The target is the carrier domain of the polyketide synthase PksJ from Bacillus subtilis: SSLEASLSNMVSAILKVNSEDIDVNTELSEYGFDSVTFTVFTNKINEEFQLELTPTIFFEYGSLHSLAEYLTVEH

The starting binder is a nanobody: EVQLVESGGGLVQPGGSLTLSCAASGSTFIFDAMAWYRQAPGKKRELVAGITSSGRTKYMDSVKGRFTISRDNAKNSVYLQMNSLRAEDTAVYYCTAEKYEPGGRETYQYWGQGTLVTVSS

This is the structural model for those sequences.
Amino acid sequence: SSLEASLSNMVSAILKVNSEDIDVNTELSEYGFDSVTFTVFTNKINEEFQLELTPTIFFEYGSLHSLAEYLTVEH
Amino acid sequence: EVQLVESGGGLVQPGGSLTLSCAASGSTFIFDAMAWYRQAPGKKRELVAGITSSGRTKYMDSVKGRFTISRDNAKNSVYLQMNSLRAEDTAVYYCTAEKYEPGGRETYQYWGQGTLVTVSS
């Protein structure tokens, strides 16, 4: 949930929409994400959370909910 | 040692077609994703298309409807069918293969040497 909120805020900044209008279960490509915007989002996530994701991660985990579940696997 | 070898690049006229191929060797596992990136002179490298081990695909908007990515898991190979080529598609195309670690702390990403595609009349 807290992670989902952080991810939603990043998407809000990229798309220039209110974070409250972002449904965490909706595929990001439905909001108009493509390989370019997935790359931008990946860079923001890596910087914020000290990770080494590549943009193809969104092809497997294409919603914020599914990505957050993947990212919270055992710390 | 994982090695990726691209082939299929060349010179083609606008409106033409090419098929790029990439074979991975030296791995004992199926990669979580394989992808094609491209880099034109003076531009940043960009993700063109990707495909997961389960067959899910995504594309950059400018190539949707013209390019098709596919993979053969048994051959550890990925392909890019490029149709209706335009001058702006001119670039070095790189094959990648990726293995994800749980939690996103590491992603093993392997790169080929690249194959040049030139679209010119």

The site combines target helix residues, including S35, T56, I57, F59, E60 and Y70, with loop residues such as D34, E52, T54 and E74, so greasy side chains sit among acidic ones. The nanobody brings its framework to target D34 and S35, CDR2 to F59 and E60, and CDR3 to the stretch from E52 to I57 and to Y70. Numbering runs sequentially along each chain and follows no antibody scheme. Every structure and binding outcome here is a computer prediction, and none is a measurement.

We begin with G103→Y in CDR3, where the glycine only brushes target L51, Y70, L71 and V73. In silico, the variant underperforms the incumbent, our best design so far. It yields no reliable bound structure, so we have no contacts to explain the loss.

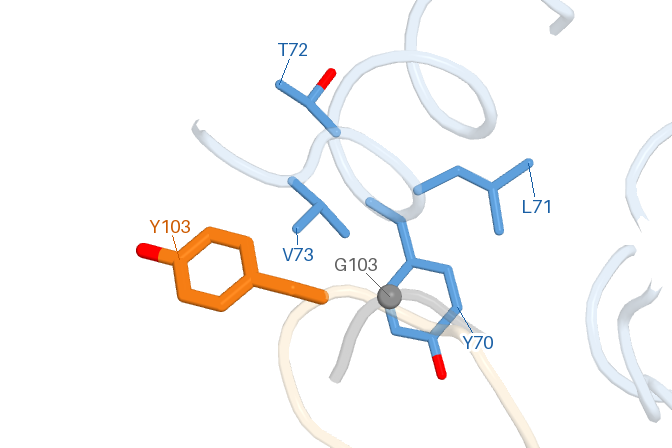
G103→Y beside target Y70, L71, T72 and V73, with the old residue in gray, the new in orange and the target in blue. These views use one predicted model apiece and draw its polar contacts as dashes; the text counts only contacts that most of the models share.

The next step, G103→F, replaces the same lightly touching glycine. This one underperforms by a wide margin, and again the binder cannot be placed with confidence. These two rings may suit the loop poorly, but we cannot see why. Glycine stays.

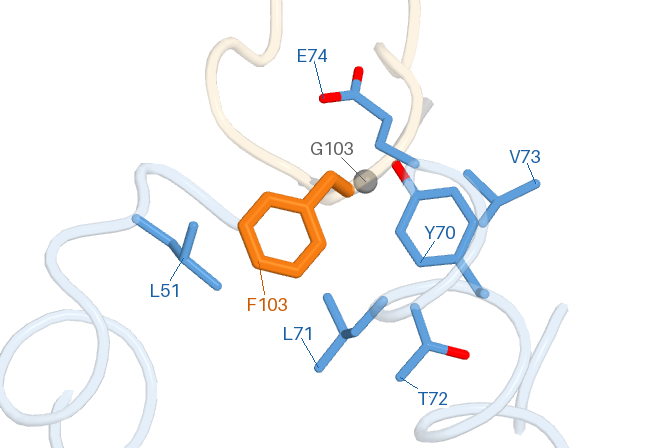
G103→F with target L51 and Y70 through E74.

Further along CDR3 we try E106→R, where the glutamate grazes target E52. The change outperforms the incumbent in silico and is carried forward. Arginine makes just as little contact with E52, so the likely reason is electrostatic: a repulsion between acids becomes an attraction, which needs no close packing.

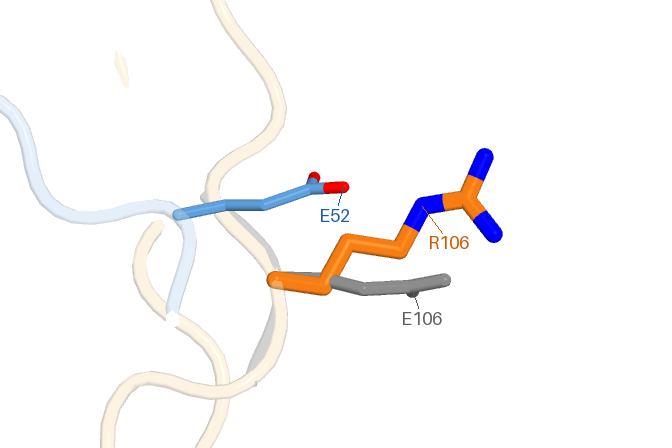
E106→R near target E52.

Now to CDR2 and R56→K. In the starting complex, this arginine forms a salt bridge with target E27 and a hydrogen bond to the backbone of target F59. The prediction is a tie, and arginine stays. Lysine bonds to the backbone of target E60 instead, suggesting that another long, positive side chain can serve here.

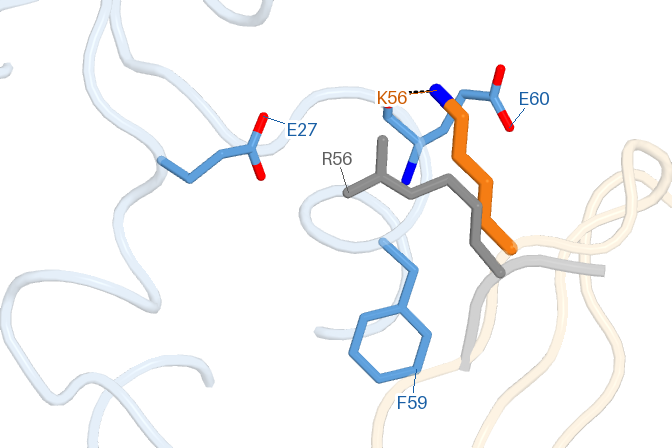
R56→K with target E27, F59 and E60.

Back in CDR3, G103→W replaces a glycine that now skims target L51, Y70, L71 and E74. The variant comes out level with the incumbent and is set aside. Tryptophan hydrogen-bonds to target E74, while binder R56 loses its salt bridge and hydrogen bond, so gains and losses may cancel. Notice that the largest ring is tolerated, albeit with R106 now present. Size alone is a poor explanation for the tyrosine and phenylalanine results.

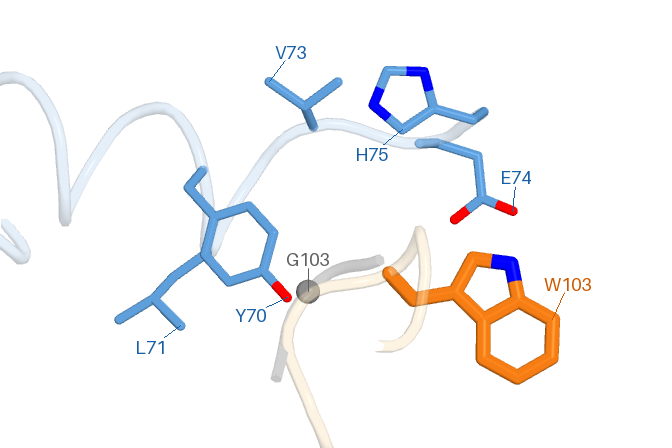
G103→W among target Y70, L71, V73, E74 and H75.

In CDR1, A35→L enlarges an alanine that just reaches target T56. Leucine underperforms in silico, so we keep alanine. The new side chain lies against target T56 and F59, but binder A33 loses T56, and binder L47 loses its hold on target S35. The added bulk probably displaces its neighbors.

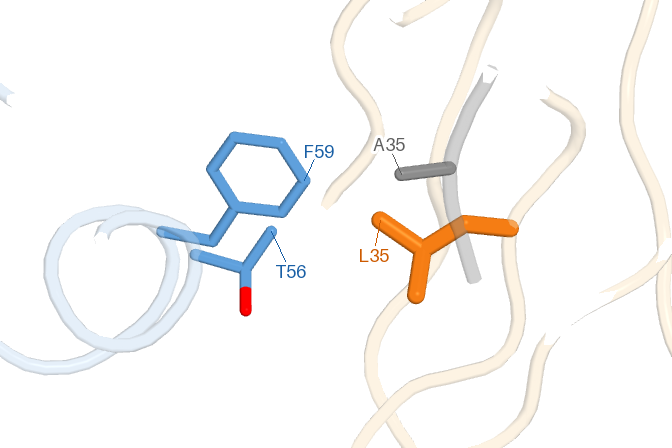
A35→L with target T56 and F59.

Next is Y100→W in CDR3. The tyrosine hydrogen-bonds to target T56 and to the backbones of T56 and I57, and rests against I57. Tryptophan outperforms it in silico, giving us a new incumbent. Its ring spreads across target T56, I57, E60 and Y61, and binder T52 and S54 gain hydrogen bonds to target E60. Broader packing, perhaps helped by those bonds, seems to outweigh the polar contacts given up.

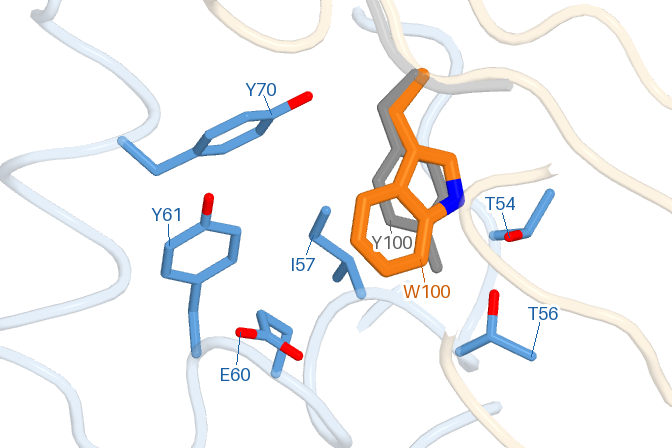
Y100→W with target T54, T56, I57, E60, Y61 and Y70.

G104→N alters a CDR3 glycine whose backbone hydrogen-bonds to that of target E52. The computed result hardly moves, and glycine remains. Asparagine gives up that bond and only grazes target L53, but binder R105 picks up bonds to the backbones of target F49 and Q50, which may compensate.

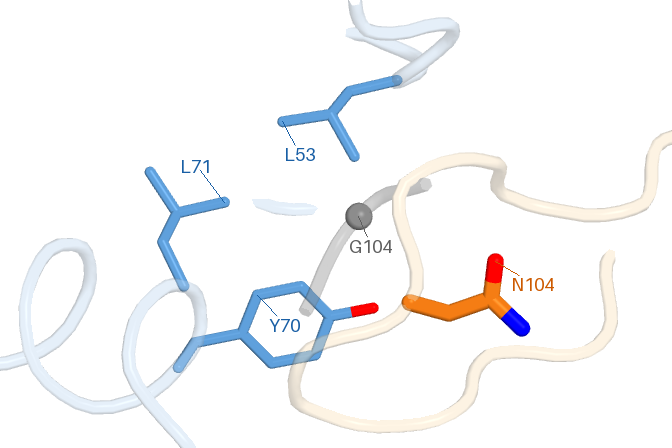
G104→N near target L53, Y70 and L71.

In CDR2, K58→W replaces a lysine that hydrogen-bonds to target S29 and leans on target F38 and F59. The two designs perform alike in silico, so the incumbent holds. Tryptophan settles against target S35 and F59, while binder L47 loses packing with target S35 and P55. It looks like an even trade.

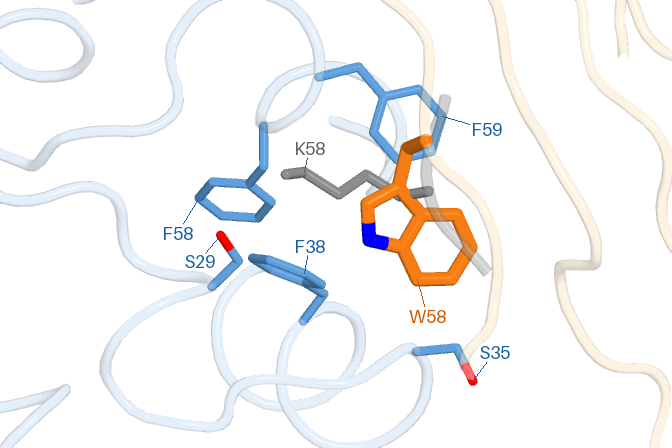
K58→W with target S29, S35, F38, F58 and F59.

Nearby, S54→N changes a CDR2 serine that hydrogen-bonds to target E60. This step is a predicted draw, and we retain serine. Asparagine bonds to the same glutamate, so either small polar residue appears adequate.

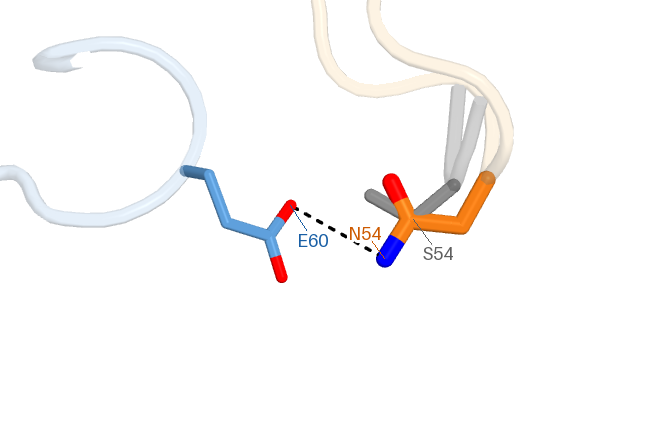
S54→N beside target E60.

With W100→E, we replace the CDR3 ring that covers target T56, I57, E60 and Y61. The variant underperforms heavily in silico and is dropped. No trustworthy complex emerges, so we can only infer the cause: glutamate removes the aromatic surface that tyrosine and tryptophan both offer, and would bring a negative charge close to target E60.

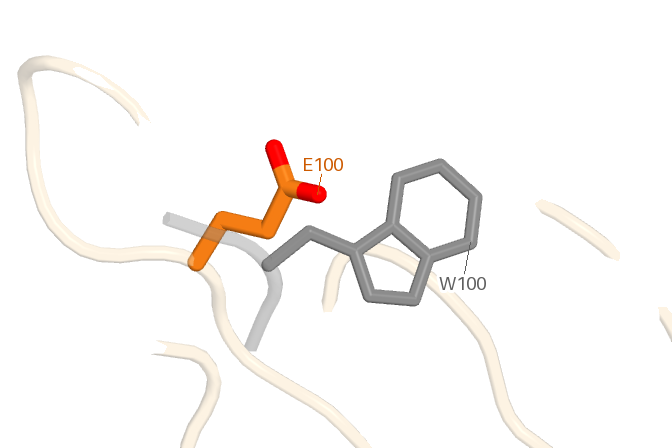
W100→E, with the old binder laid onto the new pose and no target residue close enough to be drawn.

R56→I returns us to the CDR2 arginine, which by now lies along target F59 and E60. Isoleucine underperforms in the prediction, and arginine stays. The same two target residues are contacted, but binder L47, K58 and M60 each lose some packing. Since lysine is tolerated, this position may prefer a flexible, positive side chain to a branched, greasy one.

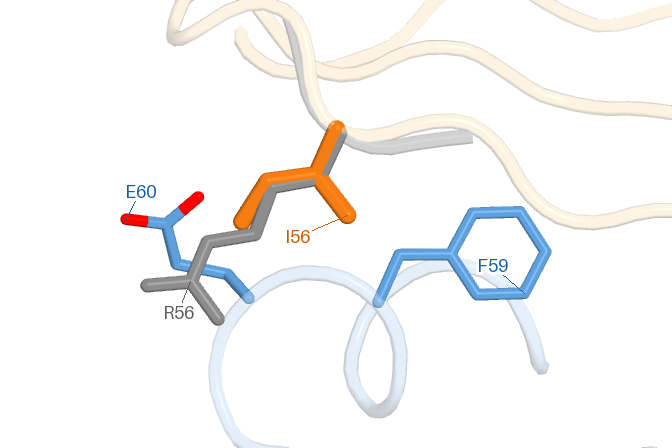
R56→I with target F59 and E60.

Then comes K58→G, changing the CDR2 lysine that reaches target S29, F38 and F59. In silico it outperforms the incumbent by a large margin and takes its place. Glycine keeps only a faint touch on target F59, and no new contacts appear, so contacts do not explain the gain. Tryptophan also removes the charge, to no benefit, which points tentatively to relief of crowding or to backbone freedom.

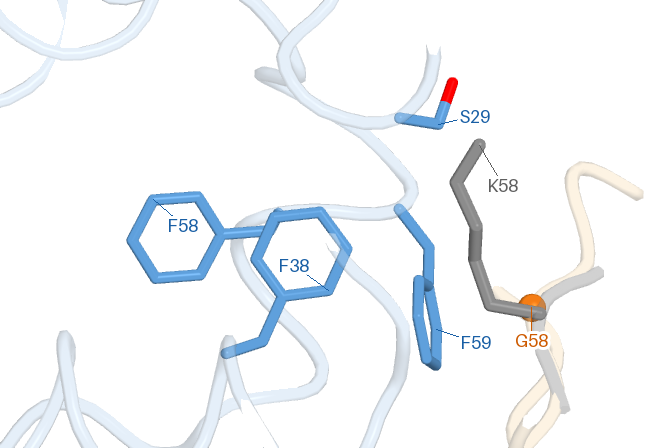
K58→G with target S29, F38, F58 and F59.

In CDR3, G104→W replaces the glycine paired through its backbone with target E52. The variant matches the incumbent in silico and is not adopted. Tryptophan nestles against target L51, L71 and E74, but the glycine's bond to E52 goes, as does one from binder T107. As with asparagine, new contacts seem only to offset lost ones.

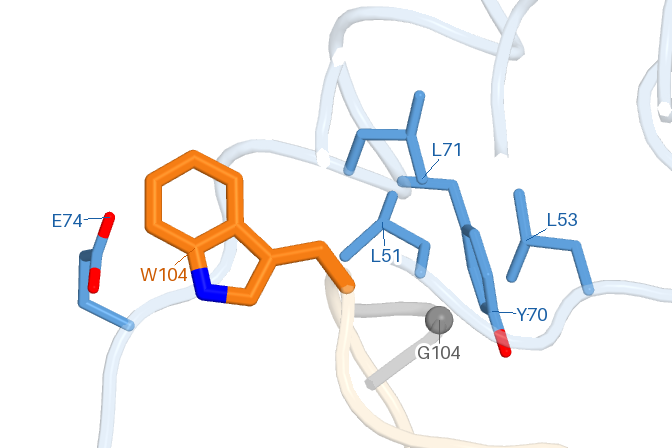
G104→W among target L51, L53, Y70, L71 and E74.

The best design of the series carries E106→R, Y100→W and K58→G, and it far outperforms the start in silico: EVQLVESGGGLVQPGGSLTLSCAASGSTFIFDAMAWYRQAPGKKRELVAGITSSGRTGYMDSVKGRFTISRDNAKNSVYLQMNSLRAEDTAVYYCTAEKWEPGGRRTYQYWGQGTLVTVSS

Its interface is modelled with confidence and draws on the framework as well as all three CDRs.

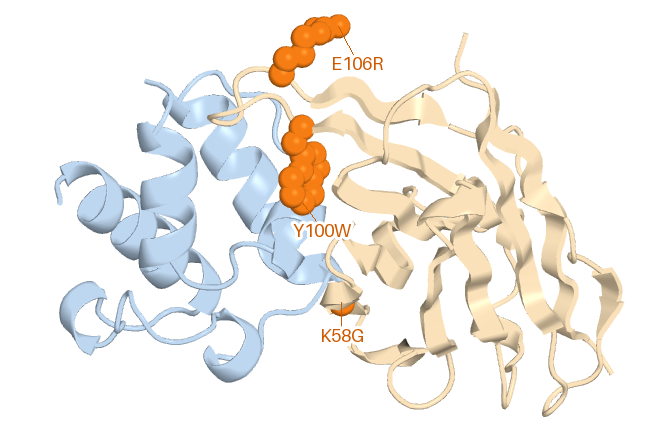
The whole final complex, with the target in pale blue, the binder in pale orange and the side chains that differ from the start as orange spheres.

So what does this target want? The predictions favor a broad aromatic ring at binder position 100, covering target T56, I57, E60 and Y61. They favor positive side chains at binder positions 106 and 56, near target E52 and E60 respectively, and accept serine or asparagine at 54. They prefer glycine at binder position 58 and alanine over leucine at 35.

Other parts of the modelled interface go unvaried here. Binder L47 lies against target S35, P55, T56 and F59, binder T52 bonds to target E60, binder E98 bonds to target T54 and T56, and binder T107 holds the backbone of target E52.

On the binder, the predictions argue against glutamate at 100, isoleucine at 56, and tyrosine or phenylalanine at 103. Tryptophan at 58, 103 or 104 makes new contacts with no predicted gain in binding, so weigh each added contact against what the rest of the interface gives up.